# Reading a minibinder interface on the cell division protein ZapA

ZapA is a bacterial cell division protein, and the version used here came from an unclassified member of the Hyphomonadaceae. The site was a long helical surface on which leucines, alanines and aromatic residues were interspersed with threonines and charged side chains.

Target sequence, possibly only one domain of the protein: MPVYQARIRIFERGLVAIFGTEKDQSLDELALCLTETLARLERLESICDRTLYTAASAYTFAAHAAHKGGTNPTQLNETLSQASMDAYRRQLEAARAQK

Starting binder, 87 residues: DDDEEDDEEDVNKKEAKLIKKMLKNVKSLKKPAKSLLDMVKKQKKKLKDNGESEEEVDDLIKRIKSVLKRLNKQIDLLEKAIELLNQ

In silico complex, binder last:
């Protein structure tokens, strides 16, 4: 019994050493999948950053319009960065063009 | 036609329609983000089962959850904007 088990363990270690390529190949496939995952995540983060400023600007515009004669849209956008307002306008124009 | 708009209400309705299209686009990002999160969680389990470092995958999970929170914030803002313009 002990000799048999020792032979199995030596054989298994030998297989890992010689044919560890199969495990390495599986880890290489996982690494490739993680690289693609990272690329997709970076695209989502970029889109999410751009749309967050646009969404904030849209809400600010709507709040002003609902009060009907409060601060005009230009003044409200000065509490937000000019870049956010430009992105808001571009998103609205893109939505109009798609229809 | 153009002169038949009754002031700010017609402008508000046009803006609400455009914001609704943006809302649809933002909502459409949630499914890809959730799918990516599920994929990364599976990758984490495979690394753990193989005794490999999980640090990079844990960072990806944290970042995806942050994207989902920010998408939910955008959706909330856009829905509130539409409600205000449709009053």

The binder laid two helices along the site, from around target L30 to target A66. Each mutant was compared with the parent sequence, meaning the best design up to that point. All structures, and every gain, loss or lack of change described here, came from computation rather than measurement.

## Contacts along the two binder helices

The first mutant was Q43E/R70E/L85F. Binder Q43 had rested against target L30 and L34 and hydrogen-bonded to T37. Binder R70 had lain on target C48 and formed a salt bridge with D49, while binder L85 had touched target F61 and A62. The combination was predicted to diminish binding, and it could not be placed reliably on the target. Glutamates beside leucines and an aspartate were plausible liabilities, but the three mutations could not be judged separately.

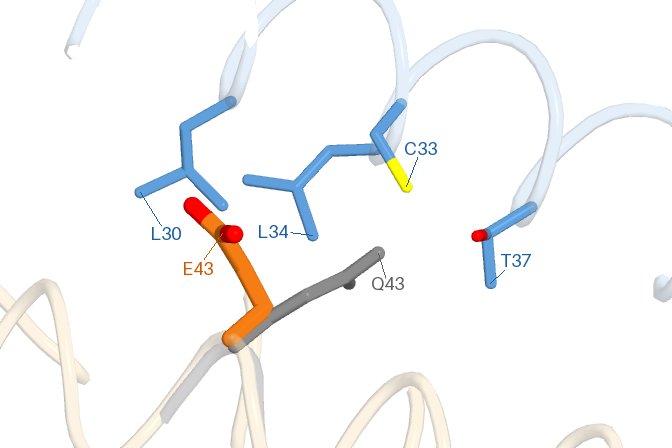
Q43E overlaid on the parent's pose near target L30, L34 and T37, with the old side chain gray, the new one orange and target residues blue, as in all the close-ups. The close-ups each come from a single predicted structure, whose polar contacts are dashed; the text counts only contacts that most of the models share.

L18I changed a first-helix leucine that only grazed target L92. Predicted binding stayed about the same. The isoleucine made no lasting target contact, and binder V57 lost its contact with target L34. Position 18 seemed peripheral enough to accept either isomer, and the parent was kept.

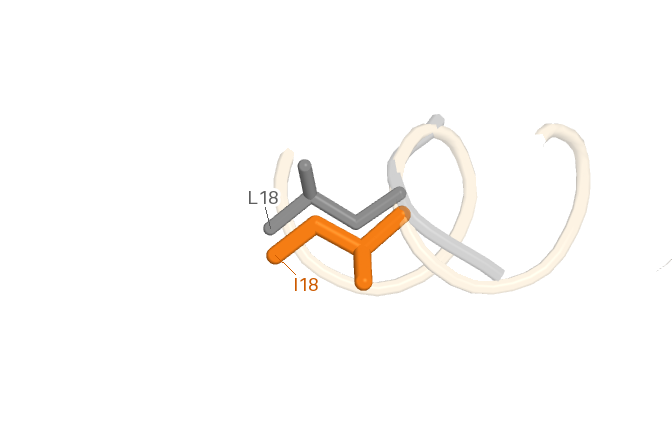
L18I, with the old binder overlaid on the new pose and no target residue near enough to be drawn.

L18I appeared again in L18I/K21L/R63E. Binder K21 had no regular partner on the target, whereas binder R63 lay against target L41 and paired with E45. This mutant was a poorer predicted binder, with no dependable pose. Since L18I alone had been neutral, suspicion fell on the other two mutations. R63E offered the clearer explanation, as it would replace an attraction to target E45 with a repulsion.

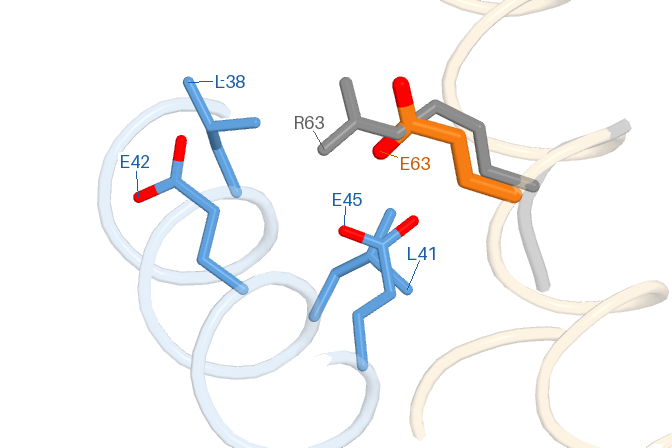
R63E overlaid on the parent's pose, beside target L38, L41, E42 and E45.

I64Q/V67L altered neighboring turns of the second helix, where I64 had contacted target L41 and V67 had contacted target E45. The modelled interface deteriorated, leaving the binder's placement uncertain. Glutamine may have been too polar to cover the target leucine, or the longer side chain at 67 may have fitted badly.

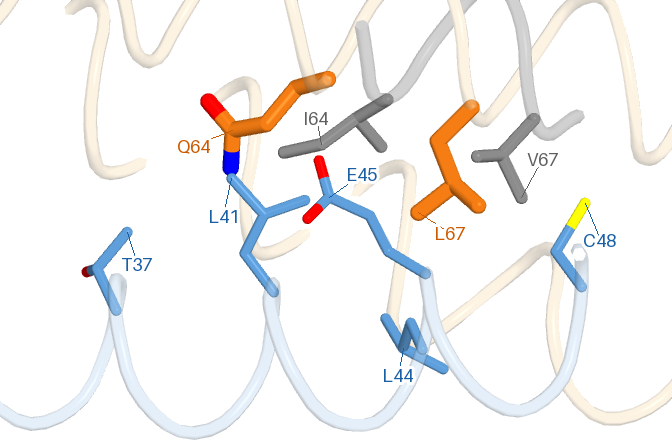
I64Q and V67L near target T37, L41, L44, E45 and C48.

## The ends and flanks of the site

A81Y replaced a binder alanine that sat just within reach of target A58, Y59 and A62. It was expected to reduce affinity, and no convincing complex emerged. The likely problem was space. An alanine with few contacts can look like an opportunity, but it may mark a spot where two helices approach too closely to admit a ring.

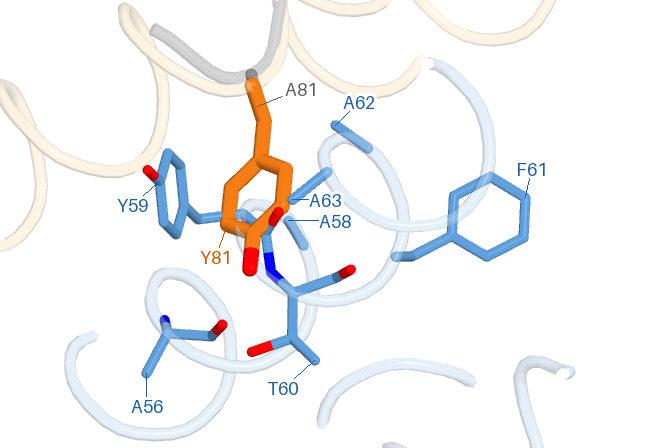
A81Y overlaid on the parent's pose, with target A58, Y59, F61 and A62 among the surrounding residues.

In L47D/Q87M, the binder leucine had been in contact with target L30, and the terminal glutamine had only brushed target A66. The pair was predicted to impair binding, and the binder's position became unclear. L47D was the likelier cause, because a short, charged side chain is costly to bury against a leucine, though Q87M was not tested separately.

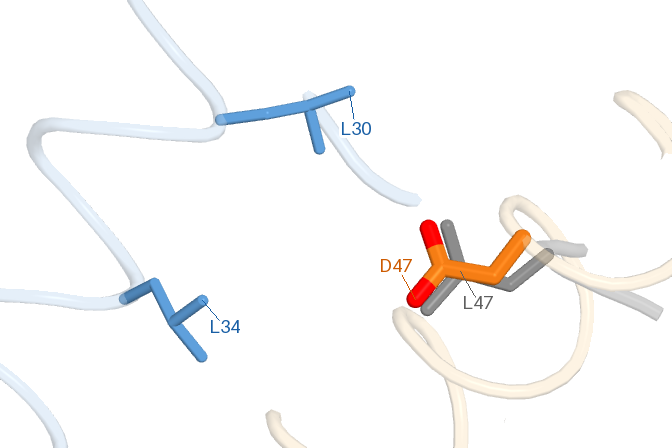
L47D beside target L30 and L34.

L36G removed a first-helix side chain that had spanned target T37, R40 and L41. The result was a poorer predicted binder that lacked a well-defined pose. Glycine offers no side chain to cover that patch and also tends to destabilize helices, so lost packing and a looser helix could both have contributed.

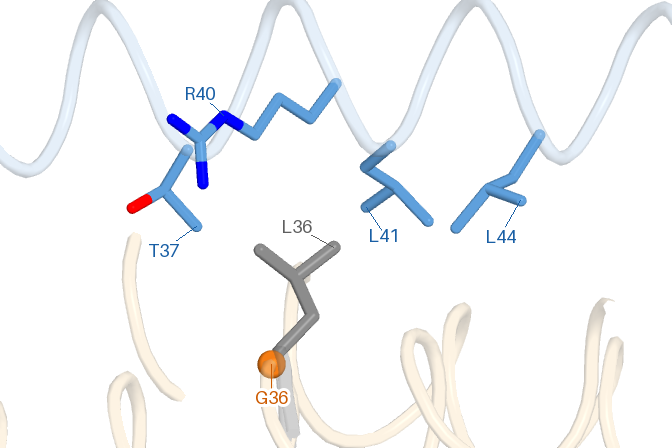
L36G overlaid on the parent's pose, facing target T37, R40, L41 and L44.

N12R/E52L/R70M combined mutations far apart on the binder. N12 had been marginally in touch with target A65, and the loop residue E52 with target L27, while R70 had its contacts with target C48 and D49. Together they were predicted to diminish binding. No trustworthy pose was available to show why. The salt bridge to target D49 could no longer form, but that did not establish it as the cause.

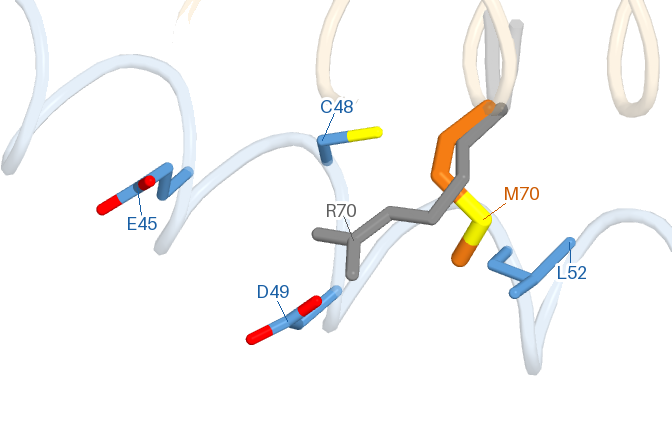
R70M overlaid on the parent's pose, near target E45, C48, D49 and L52.

## The target's leucines and the surface around C48 and A55

E56F changed a glutamate near the start of the binder's second helix that had no consistent target contact. It was predicted to improve binding. The phenylalanine settled against target L34, binder N50 picked up target L27, and binder L60 picked up target L41, although binder M22 lost target T51. The ring probably helped by covering hydrophobic surface that the glutamate had left unused. The E56F mutant became the parent sequence.

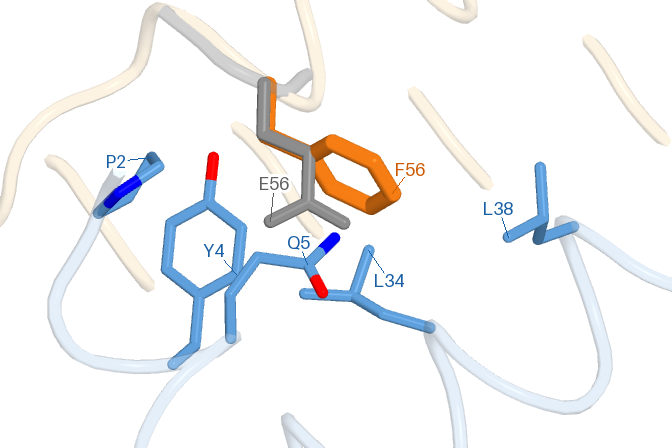
E56F with target L34 and L38, as well as P2, Y4 and Q5.

On that background came L36Y/S53Y/V57E. Binder L36 had covered target T37, R40 and L41, the loop residue S53 had skimmed target P2, and binder V57 had leaned on target L34. The modelled interface deteriorated sharply, and the mutant could not be positioned with any certainty. V57E would have brought a charge to the leucine that F56 also used, and tyrosine may have been too bulky at 36. Neither explanation was tested alone.

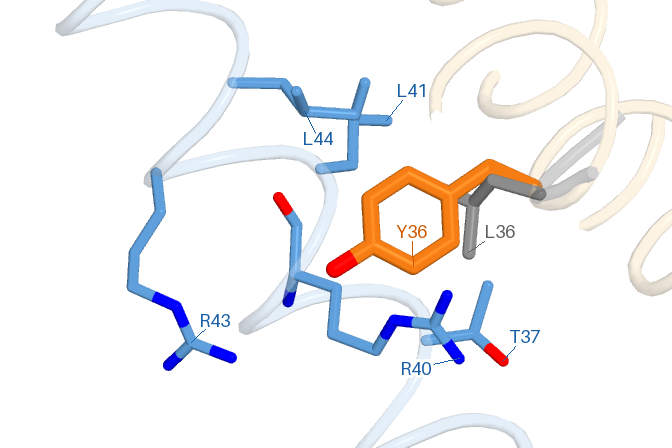
L36Y overlaid on the parent's pose, near target T37, R40, L41, R43 and L44.

E55Q/Q74H/L78M lay entirely in the second helix. Binder E55 had no stable target contact, and binder L78 rested on target A55. Binder Q74 hydrogen-bonded to target T51 and the backbone of C48, while also fitting against T51, L52 and A55. The mutant was expected to reduce affinity greatly.

Much of the interface nevertheless remained. Binder H74 kept the packing and the bond to target T51, M78 reached target T54 as well as A55, A81 gained target A58, and Q55 stayed unengaged. The conspicuous loss was the hydrogen bond to the target's C48 backbone. Glutamine's flexible amide may have satisfied both polar partners in a way that a rigid histidine ring could not, although the other mutations may have shared the blame.

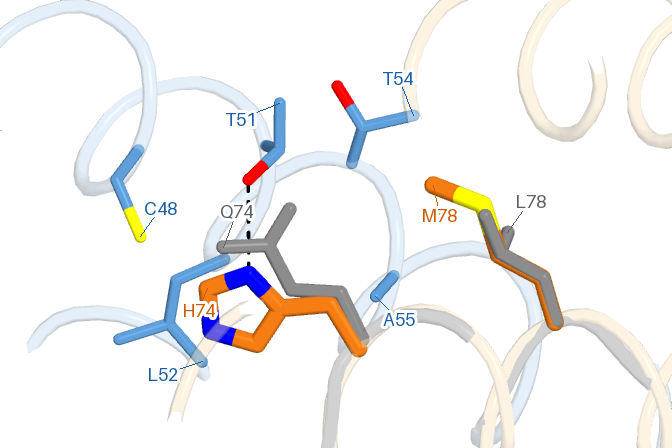
Q74H and L78M near target C48, T51, L52, T54 and A55, with the old binder overlaid on the new pose.

E8Q/L71F changed a binder glutamate with no persistent target contact and a binder leucine that sat on target C48. The pair was predicted to boost binding. F71 remained on target C48, Q8 came lightly against target A65, and binder F56 now also reached target L38. A larger ring may have filled the space beside the cysteine better, but the contacts changed too little to settle which mutation mattered. Both were carried forward with E56F.

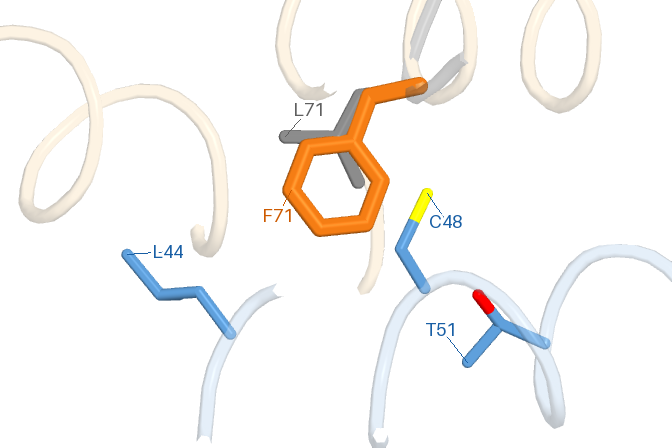
L71F near target L44, C48 and T51, with the old binder overlaid on the new pose.

L78Y enlarged the binder leucine that rested on target A55. It was expected to leave affinity essentially unchanged. The tyrosine touched target T54, A55 and A58 and hydrogen-bonded to the A55 backbone, so extra contacts did not guarantee a better prediction. Perhaps the cost of taking its hydroxyl out of water offset the gain. The parent kept L78.

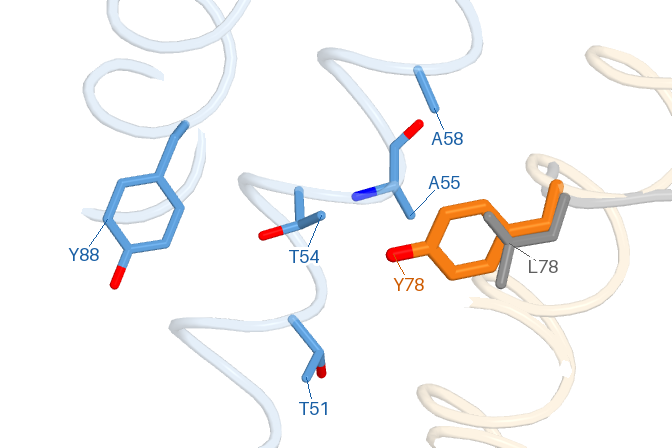
L78Y among target T51, T54, A55, A58 and Y88.

## The L30 patch and the rim of the interface

L47Q changed only the binder leucine that contacted target L30. It was predicted to impair binding severely. The glutamine held no target contact and the pose shifted, with binder Q43, N50 and F56 losing target L34, L27 and L38, respectively. Those wider losses suggested that L47 helped seat this whole end of the binder.

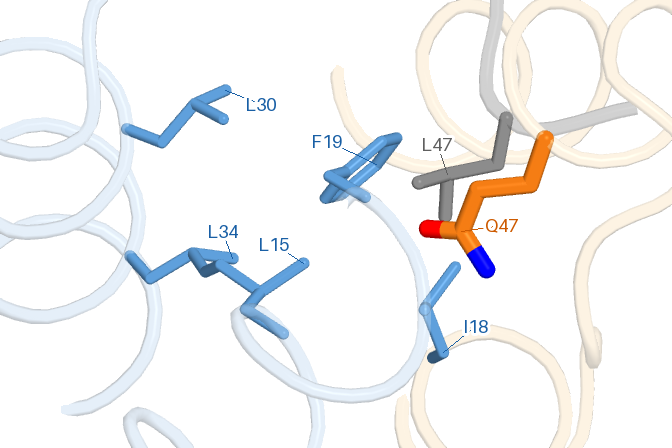
L47Q with target L15, I18, F19, L30 and L34.

L47R put arginine in place of the same leucine opposite target L30. This mutant was a much poorer predicted binder. The arginine only glanced off target L27 and A31, the binder moved, and the contacts of binder N50 with target L27 and binder L77 with target A55 disappeared. Acidic, neutral polar and basic replacements had now all appeared in unfavorable mutants, which pointed to a need for hydrophobic packing at 47.

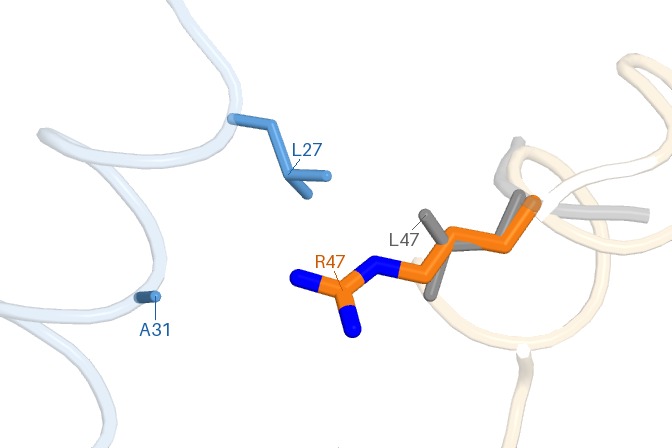
L47R near target L27 and A31, with the old binder overlaid on the new pose.

In P32E/R70L/K73I, neither binder P32 nor K73 had a steady target partner, while binder R70 lay on target C48 and paired with D49. The modelled interface improved. E32 formed a salt bridge with target R43 and lay against L44, L70 kept target C48 and added A95, and I73 reached target Q91.

Replacing a proline may also have steadied the first helix, while the two aliphatic residues extended the packing to the target's C-terminal region. No single mutation could take the credit. The salt bridge to target D49 was evidently dispensable in this combination, which argued against blaming its loss alone for the earlier R70E and R70M mutants. All three mutations joined the parent sequence.

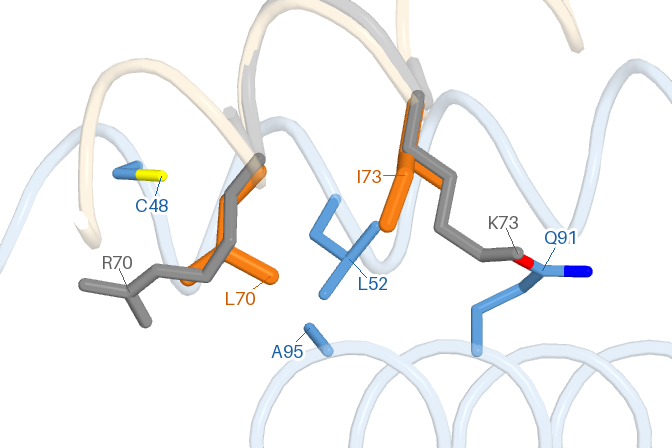
R70L and K73I near target C48, L52, Q91 and A95, with the old binder overlaid on the new pose.

K80T shortened a binder lysine that lay along target Y59. The modelled interface was neither clearly better nor worse. Threonine still touched the tyrosine, although binder L84 no longer did. This contact apparently required neither a long side chain nor a positive charge, and the parent stayed as it was.

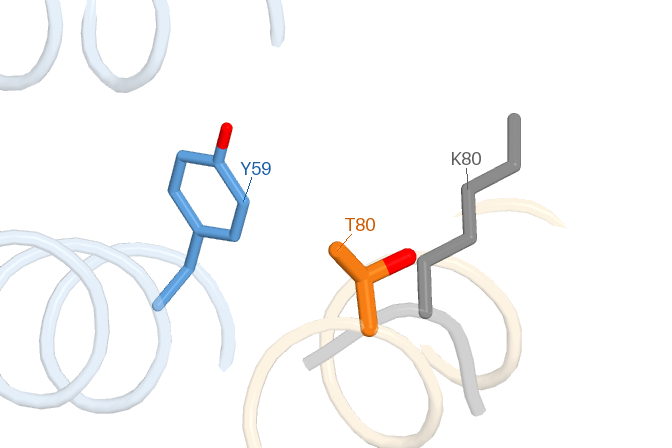
K80T beside target Y59.

Q43H/L60G changed the binder glutamine that contacted target L30, L34 and T37, along with the binder leucine on target L41. The pair was predicted to diminish binding. The pose shifted, with H43 now against target F19 and G60 scarcely reaching target L41. Losing the hydrogen bond to T37, uncovering L41 or weakening the second helix with glycine could each have contributed, and the mutant was not kept.

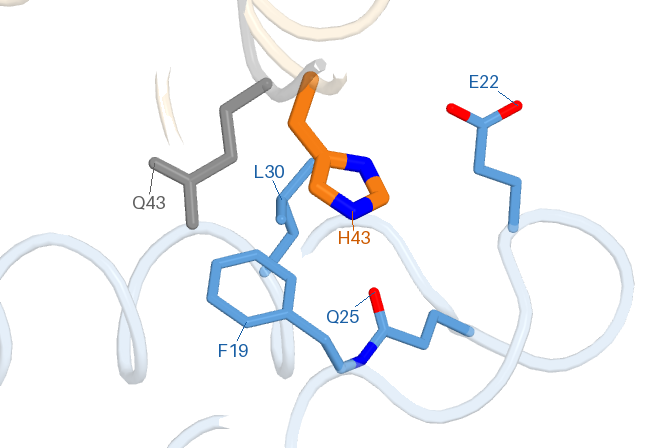
Q43H near target F19, E22, Q25 and L30, with the old binder overlaid on the new pose.

## The interface as a whole

The best design carried E8Q/P32E/E56F/R70L/L71F/K73I. It was a far better predicted binder than the starting sequence, and its interface was modelled with confidence.

Final binder sequence: DDDEEDDQEDVNKKEAKLIKKMLKNVKSLKKEAKSLLDMVKKQKKKLKDNGESEEFVDDLIKRIKSVLKLFNIQIDLLEKAIELLNQ

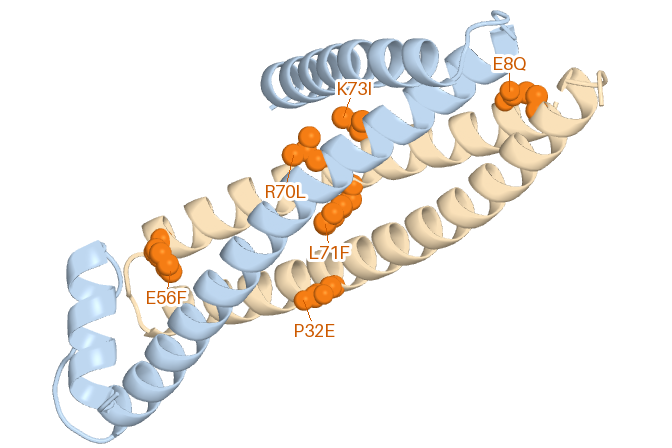
The final complex, with the target pale blue, the binder pale orange and the side chains that differ from the start shown as orange spheres.

The predictions favored hydrophobic cover along the target's leucines. Single mutations gave the clearest support for binder L47 on target L30, L36 on the patch around target L41, and F56 on target L34. Binder V57, L60 and I64 continued that strip, though they were changed only in combinations. Binder L70, F71 and I73 were favored within their groups around target C48, A95 and Q91. Farther along, binder L77, L84 and L85 covered the surface from target A55 to A66, while positions 78 and 80 each tolerated a different side chain.

Polar residues appeared to suit positions with a matching partner: binder Q74 with target T51 and the C48 backbone, Q43 with target T37, R63 with target E45, and E32 with target R43. None of these was tested in isolation. The predictions argued against polar or charged residues at binder position 47, glycine at 36 and a bulky ring at 81, and more tentatively against acids facing the target's leucines or acidic side chains. Overall, they favored keeping the existing packing and hydrogen bonds while extending nonpolar contact where the target left room.